Client: Which surface of the target, a ferritin-like domain-containing protein, does this nanobody cover?

Target: METKTKKEPVPQKEGTNAKTENKKKDVAENKTDSKAAKDNKTSQPAKPKTKNDKTGEEFREFFIDELKDILWAEKALLKALPKMRKAATGKELAALIDAHLSETENQISTVEQVFELMGEKPKTKKCDAMDGLLSETESIISDTKKGSAIRDAGLILAAQKVEHYEIATYGTLAAFAEAMQETKITKLLRSILRDEKKSDKTLTVLALESVNEDASQE

Starting nanobody: QVQLQESGGGLVQPGGSLRLSCAASGFTSRLATMSWVRQAPGEGREWVSGINLVLDEIDYADSVKGRFTIARDNVKNTLYLLMDSLKSDDTAVYYCAKGFAVYDMRNLGRFDSWGQGTQVTVSS

Structure prediction before any mutation:
Amino acid sequence: METKTKKEPVPQKEGTNAKTENKKKDVAENKTDSKAAKDNKTSQPAKPKTKNDKTGEEFREFFIDELKDILWAEKALLKALPKMRKAATGKELAALIDAHLSETENQISTVEQVFELMGEKPKTKKCDAMDGLLSETESIISDTKKGSAIRDAGLILAAQKVEHYEIATYGTLAAFAEAMQETKITKLLRSILRDEKKSDKTLTVLALESVNEDASQE
Amino acid sequence: QVQLQESGGGLVQPGGSLRLSCAASGFTSRLATMSWVRQAPGEGREWVSGINLVLDEIDYADSVKGRFTIARDNVKNTLYLLMDSLKSDDTAVYYCAKGFAVYDMRNLGRFDSWGQGTQVTVSS
């Protein structure tokens, strides 16, 4: 072992450079030039703006509508998680679901804070995608045997579909917020995105290390 | 029968360095966090640093940031703590601890396995 970890850079120091420089770089992950737009108020040839300047208002309203959608989705997920927890066979999966329940409560609060930062009251709009994913989750529970590893494999499948829906949604909403130069909202949405990515990776490891093998032997 | 065994403690002068090791056996799962926790004489336990093995995420207590570095050798299943710029108030018994990956690595109540500890004494 002599020396190896040659990489685990001792320098996980933060505060050094690039990392904290230009947080705008976060946006670039979606695309190439994240600064392409915002400062250009007149790049559109449309009729001159009124004194009330409505530039960006449609996009802002679209963003708010999508917040309503994800808020509904999170509240629906929060209601479904206790049943998933109760259905879980393995203790590790049950603990993961308990953690997701706590994270979902925090995410609801964070999305409500995003509404406040936008000057809006939190409201919901039915999310057909999450409704469908949760309906599939119910089917997995009803179609599998209590206490089986196959049920746990199915619950992980359902949970990862949910996580990936959330990853796509929060990643997109964070990019929207950045395009609107809403720095605080961007950070809040990215913190949710990071939590969702962590949950997804943990579910994968649980499935690969034990649940799928156990299910395959049933 | 997870077993954690710390080593590498000792007496060192202020400003000196030590490397602690925690050899782990009885588990190979990545569904874990591993942490260093210290206890100074007459005080409670204080979380120092940890790593989430699923996410490869590392974190440090504010009191040791910039001076301590945590690392892991996955092949040897060993956790290290490189301590630089040691101060007298770093004097403590240092414990290696393991918990389930879903729990916050700073939450001492969620650790399911603890080592016996190794003494670090920083004295002029």
């Amino acid at each position: 072992m002599e020396t190896k970890t040659k990489k685990e850079p001792v320098p996980q120091k933060e505060g050094t450079n690039a990392k904290t420089e230009n947080k705008k770089k976060d946006v670039a992950e979606n695309k190439t030039d994240s600064k392409a737009a915002k400062d250009n108020k007149t790049s559109q040839p449309a009729k001159p703006k009124t004194k009330n300047d409505k530039t960006g208002e449609e996009f802002r309203e679209f963003f708010i509508d999508e917040l309503k959608d994800i808020l509904w989705a999170e509240k629906a997920l929060l209601k479904a998680l206790p049943k998933m927890r109760k259905a879980a066979t393995g203790k590790e999966l049950a603990a993961l679901i308990d953690a997701h329940l706590s994270e979902t409560e925090n995410q609801i609060s964070t999305v409500e804070q995003v509404f406040e930062l936008m000057g809006e009251k939190p409201k919901t709009k039915k999310c057909d995608a999450m409704d469908g994913l949760l309906s599939e989750t119910e089917s997995i529970i009803s179609d599998t045997k209590k206490g089986s590893a196959i049920r746990d494999a199915g619950l992980i499948l359902a949970a990862q579909k949910v996580e990936h829906y959330e990853i796509a949604t929060y990643g997109t909403l964070a990019a929207f917020a950045e395009a609107m130069q809403e720095t605080k909202i961007t950070k809040l949405l990215r913190s949710i995105l990071r939590d969702e990515k962590k949950s997804d990776k943990t579910l994968t490891v649980l499935a690969l290390e034990s649940v799928n093998e156990d299910a395959s032997q049933e | 029968q997870v077993q954690l065994q710390e080593s590498g403690g000792g007496l060192v002068q202020p400003g000196g360095s030590l490397r602690l090791s925690c050899a782990a056996s009885g588990f190979t799962s990545r569904l874990a966090t591993m942490s260093w926790v210290r206890q100074a004489p007459g005080e409670g336990r204080e979380w120092v640093s940890g790593i989430n093995l699923v996410l490869d995420e590392i974190d440090y207590a504010d009191s040791v940031k910039g001076r301590f570095t945590i690392a892991r050798d996955n092949v040897k299943n060993t956790l290290y703590l490189l301590m630089d710029s040691l101060k007298s108030d770093d004097t403590a018994v240092y414990y290696c601890a393991k918990g389930f990956a879903v729990y916050d690595m700073r939450n001492l109540g969620r650790f399911d396995s603890w080592g016996q500890g190794t003494q670090v004494t920083v004295s002029s």

Consultant: A helical patch where nonpolar A95, L96, A99, V205 and L206 lie alongside T202 and charged E92, K198, K201 and E209. Numbering is sequential along each chain, with no antibody scheme. All structures and binding outcomes here are computational estimates, not measurements.

Client: The binder's L31, in CDR1, rests on target V205 and L206, and its F100, in CDR3, on E92 and A95. Does L31S+F100R make it a better binder?

Consultant: No, a far worse one is predicted, with no reliable pose. Making two hydrophobic contacts polar probably costs packing.

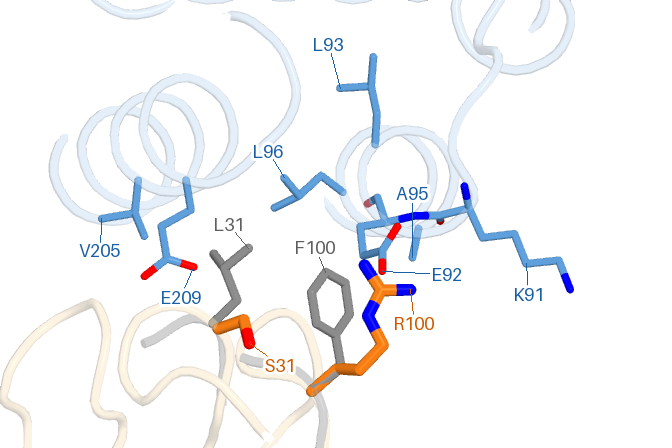
L31S+F100R laid onto the parent's pose near target E92, A95 and V205, with old side chains gray, new ones orange and target residues blue. These views use one predicted model apiece and draw its polar contacts as dashes; a bond that most other predictions lack is treated as absent in the text.

Client: Binder L53, in CDR2, has no steady contact, and Y103, in CDR3, grazes target A95. Does L53V+Y103F give better affinity than the parent sequence has?

Consultant: No, far poorer predicted affinity, and an uncertain pose. Those sparse contacts don't explain the loss.

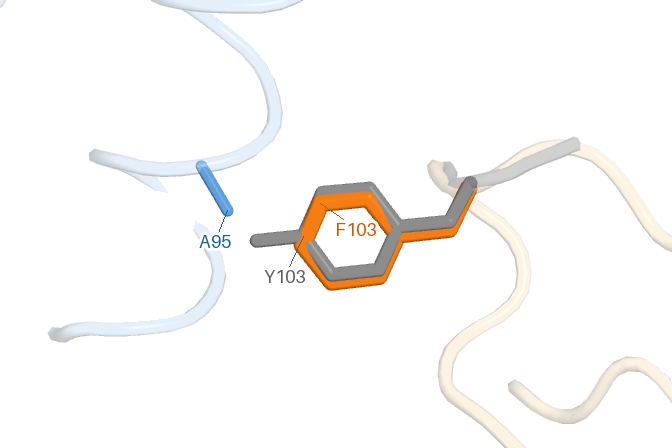
Y103F laid onto the parent's pose beside target A95.

Client: Binder R30 lies against target V205, near like-charged K201, and its backbone hydrogen-bonds to E209. How would R30Y+F100V change engagement?

Consultant: It greatly weakens modelled engagement, leaving no trustworthy pose. Valine may lack the ring's reach, though either substitution could be responsible.

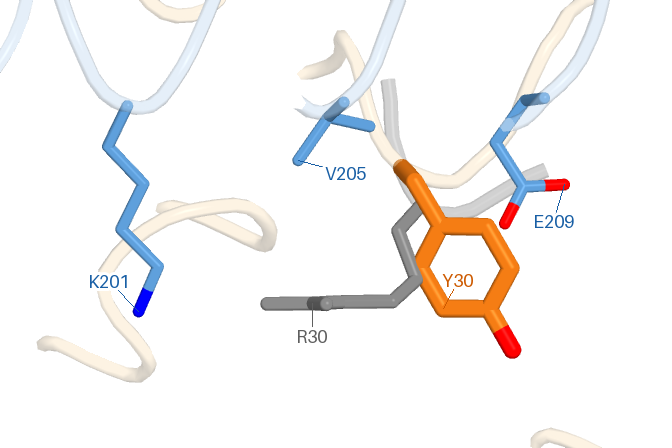
R30Y with target K201, V205 and E209.

Client: What happens to binding with F100N+Y103W, replacing two binder rings beside target A95?

Consultant: Predicted binding gets weaker. The new contacts are unclear, but polar asparagine seems a poor replacement for phenylalanine's broad nonpolar face.

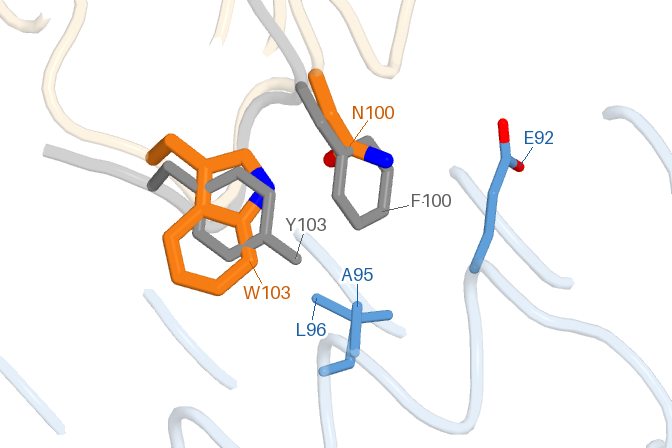
F100N+Y103W with target E92, A95 and L96.

Client: Binder S29 hydrogen-bonds to target E209, and binder V102 sits against A95, L96 and A99. Would S29K+V102L count as affinity-maturing?

Consultant: No, it erodes computed affinity, and no clear pose emerges. Lysine may lose serine's short hydrogen bond despite its attractive charge, or leucine may crowd the helix.

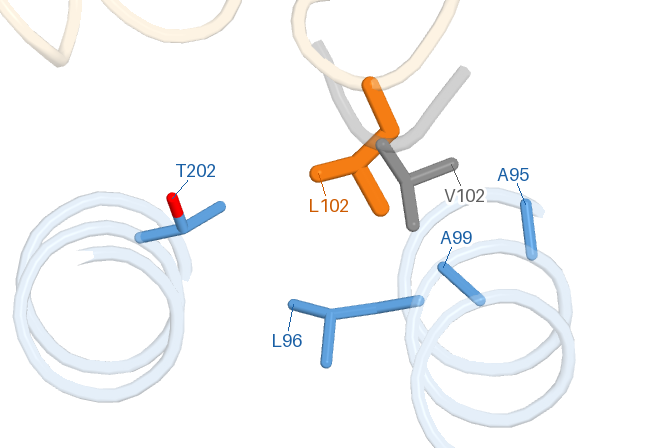
V102L with target A95, L96, A99 and T202.

Client: Is the S29H+R30Y variant, which changes both binder residues bonded to target E209, going to bind worse?

Consultant: Yes, worse by prediction. Its placement is unresolved; two rings may fit poorly where CDR1 meets that glutamate.

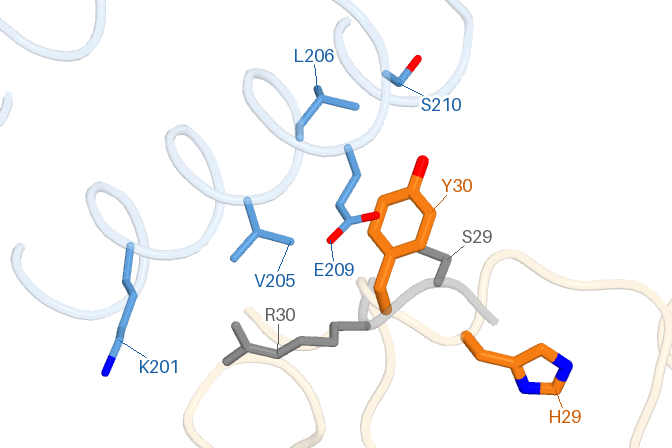
S29H+R30Y with target K201, V205 and E209.

Client: Binder D56 has no stable contact, while F100 leans on target E92 and A95. Does D56A+F100M make a better binder?

Consultant: No, it is expected to be worse, and its pose is doubtful. Flexible methionine may pack less well than a flat ring, though D56A could matter indirectly.

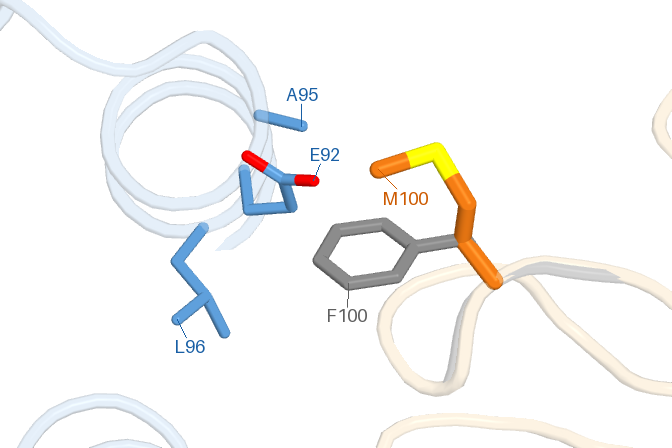
F100M laid onto the parent's pose near target E92, A95 and L96.

Client: Binder V102 meets target A95, L96 and A99, whereas F111, also in CDR3, has no lasting contact. Does V102A+F111I give better affinity than the parent sequence?

Consultant: Yes, better predicted affinity, so this variant becomes the parent sequence. The pose shifts, A102 rests on L96, and I111 still has no steady partner. A smaller side chain at 102 may let the loop settle better, but neither substitution is tested alone.

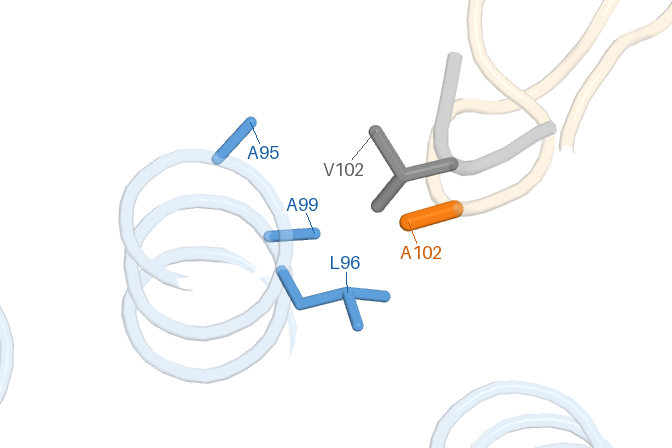
V102A with target A95, L96 and A99.

Client: Binder L55 lies along target K198 and K201, and binder R30 meets V205 and E209. How would R30T+L55P change engagement?

Consultant: It sharply weakens predicted engagement, with no dependable pose. Proline may distort CDR2, or threonine may lose arginine's packing.

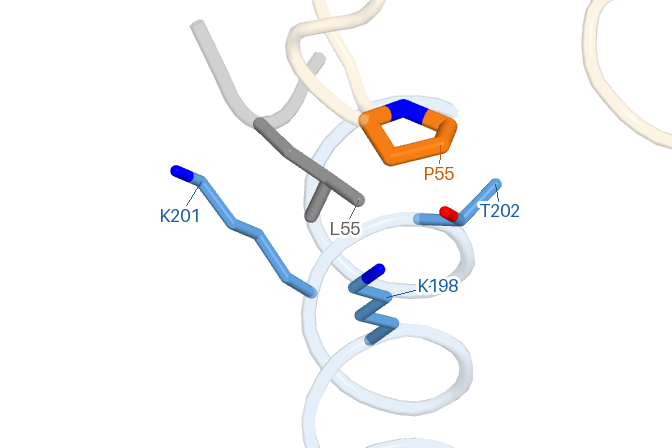
L55P with target K198, K201 and T202.

Client: Binder L31 still touches target V205 and L206, and F100 now reaches L96 as well as E92 and A95. What happens with L31S+F100R on this parent sequence?

Consultant: Computed binding again gets much weaker, and the pose is uncertain. Any attraction between arginine and E92 apparently cannot repay the lost hydrophobic contact.

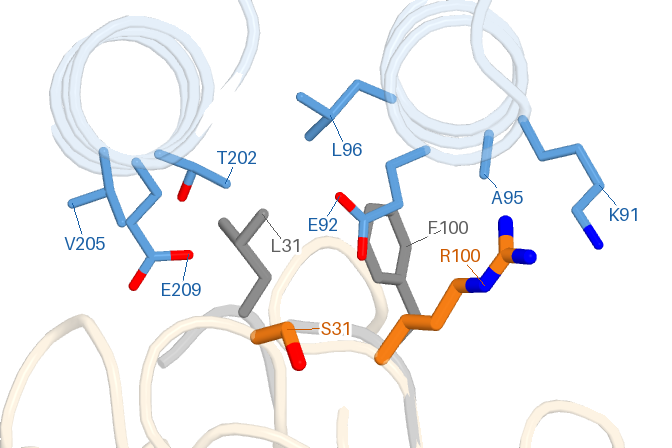
L31S+F100R laid onto the parent's pose near target E92, L96 and V205.

Client: Would L55D+I58T be affinity-maturing? In CDR2, L55 flanks target K198 and K201, while I58 has no consistent contact.

Consultant: Yes, it matures predicted affinity, and both substitutions join the parent sequence. D55 forms a salt bridge with K198, and T58 gains no steady contact. The pose shifts, taking binder R30 away from K201 and binder V54 off V205. An acid plausibly suits these lysines, though T58 may contribute.

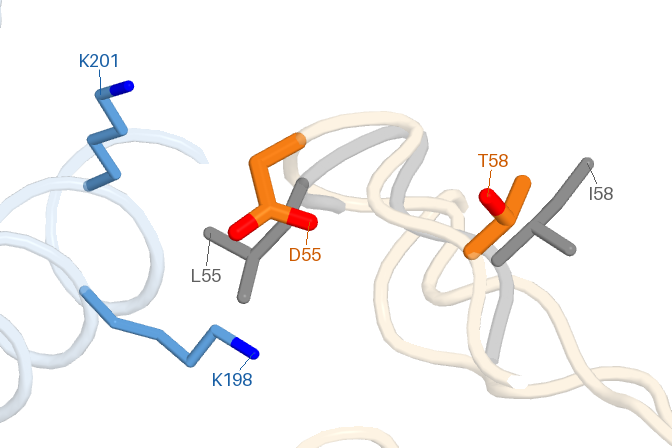
L55D+I58T with target K198 and K201.

Client: Binder T28 only brushes target E209, while S29 hydrogen-bonds to it. Is the T28N+S29Y variant going to bind worse?

Consultant: Yes, far worse in the model. N28 still brushes E209, but Y29 has no steady contact. Binder R30 trades its backbone bond to E209 for packing and a salt bridge there, and binder Y103 reaches A99. The lost hydrogen bonds seem to matter more than those gains.

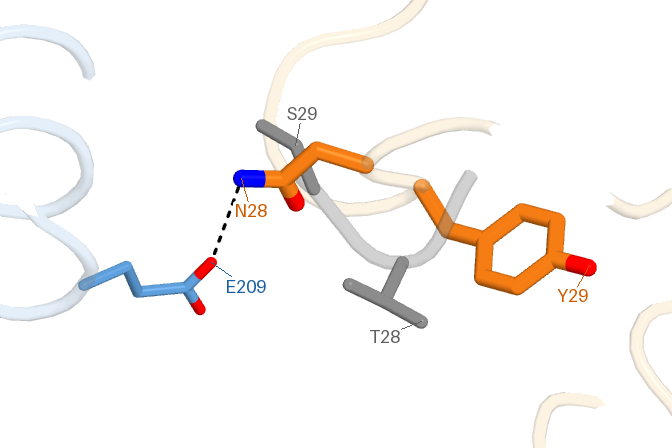
T28N+S29Y near target E209, with the parent laid onto the variant's pose.

Client: Binder R30 contacts target V205 and E209, and F100 covers E92, A95 and L96. Does R30F+F100W make a better binder?

Consultant: No, a far worse one is predicted, without a credible pose. Either new ring may be too bulky for its site.

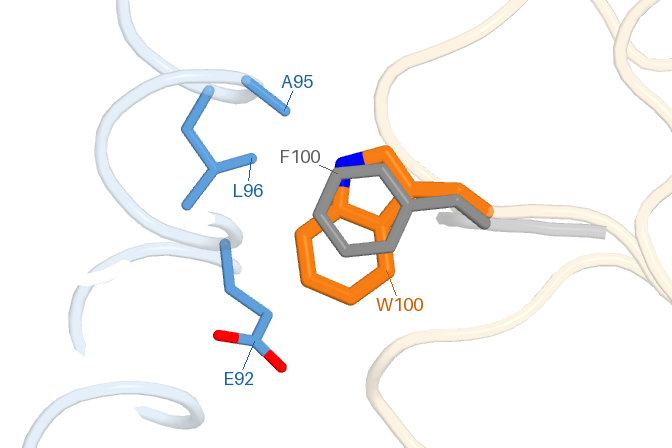
F100W with target E92, A95 and L96.

Client: Neither A101 nor M105, in CDR3, holds a steady target contact. Does A101V+M105P give better affinity than the parent sequence?

Consultant: Yes, better computed affinity, and both are carried forward. In a shifted pose, V101 lightly touches target L96 and T202, P105 makes no stable contact, and binder V54 regains V205. Valine may fill a little space, and proline may stiffen the loop; their shares are unknown.

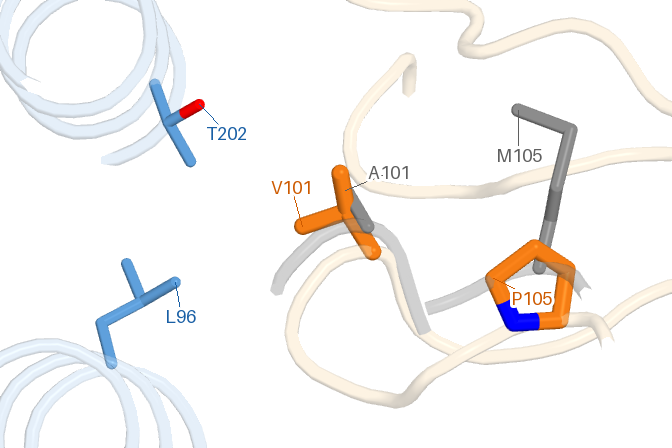
A101V+M105P with target L96 and T202.

Client: Binder R30 and L31 share target V205, also reaching E209 and L206 respectively. How would R30F+L31W change engagement?

Consultant: It greatly weakens modelled engagement. No pose is reliable, but adjacent aromatics may overcrowd this stretch of helix.

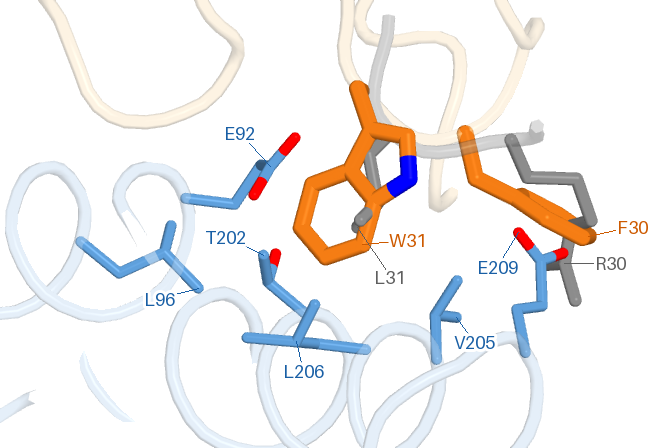
R30F+L31W with target V205, L206 and E209.

Client: Which design comes out best overall?

Consultant: The one carrying L55D+I58T+A101V+V102A+M105P+F111I. It is predicted to bind far better than the start, with a confidently modelled interface.

Final nanobody: QVQLQESGGGLVQPGGSLRLSCAASGFTSRLATMSWVRQAPGEGREWVSGINLVDDETDYADSVKGRFTIARDNVKNTLYLLMDSLKSDDTAVYYCAKGFVAYDPRNLGRIDSWGQGTQVTVSS

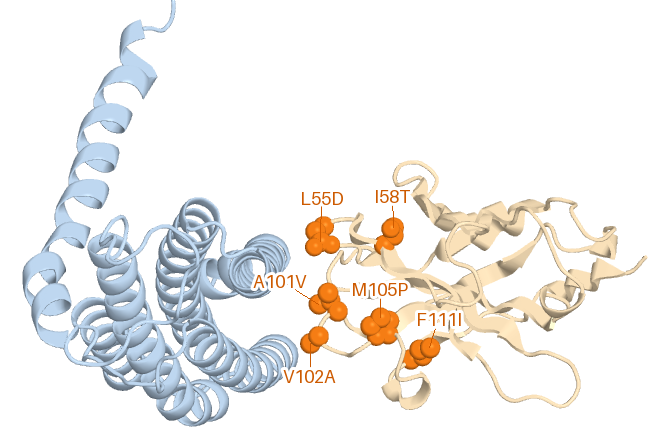
The final complex, with the target pale blue, the binder pale orange and side chains that differ from the start as orange spheres.

Client: So what does this target want from a binder?

Consultant: In CDR1, the predictions favor S29 and the R30 backbone hydrogen-bonding to target E209, with R30 against V205 and aliphatic L31 on V205 and L206. In CDR2, they favor nonpolar V54 against target K201, T202 and V205, and acidic E57 paired with K198. An acid at binder position 55 also appears suitable, although its salt bridge is not among the final contacts. In CDR3, they favor F100 over target E92, A95 and L96, and small A102 against A95 and L96.

They disfavor the variants that replace binder S29, R30, L31 or F100, whether with polar residues or bulkier rings, and even the mild-looking L53V+Y103F. Because the substitutions come in pairs, each single-position preference remains an inference.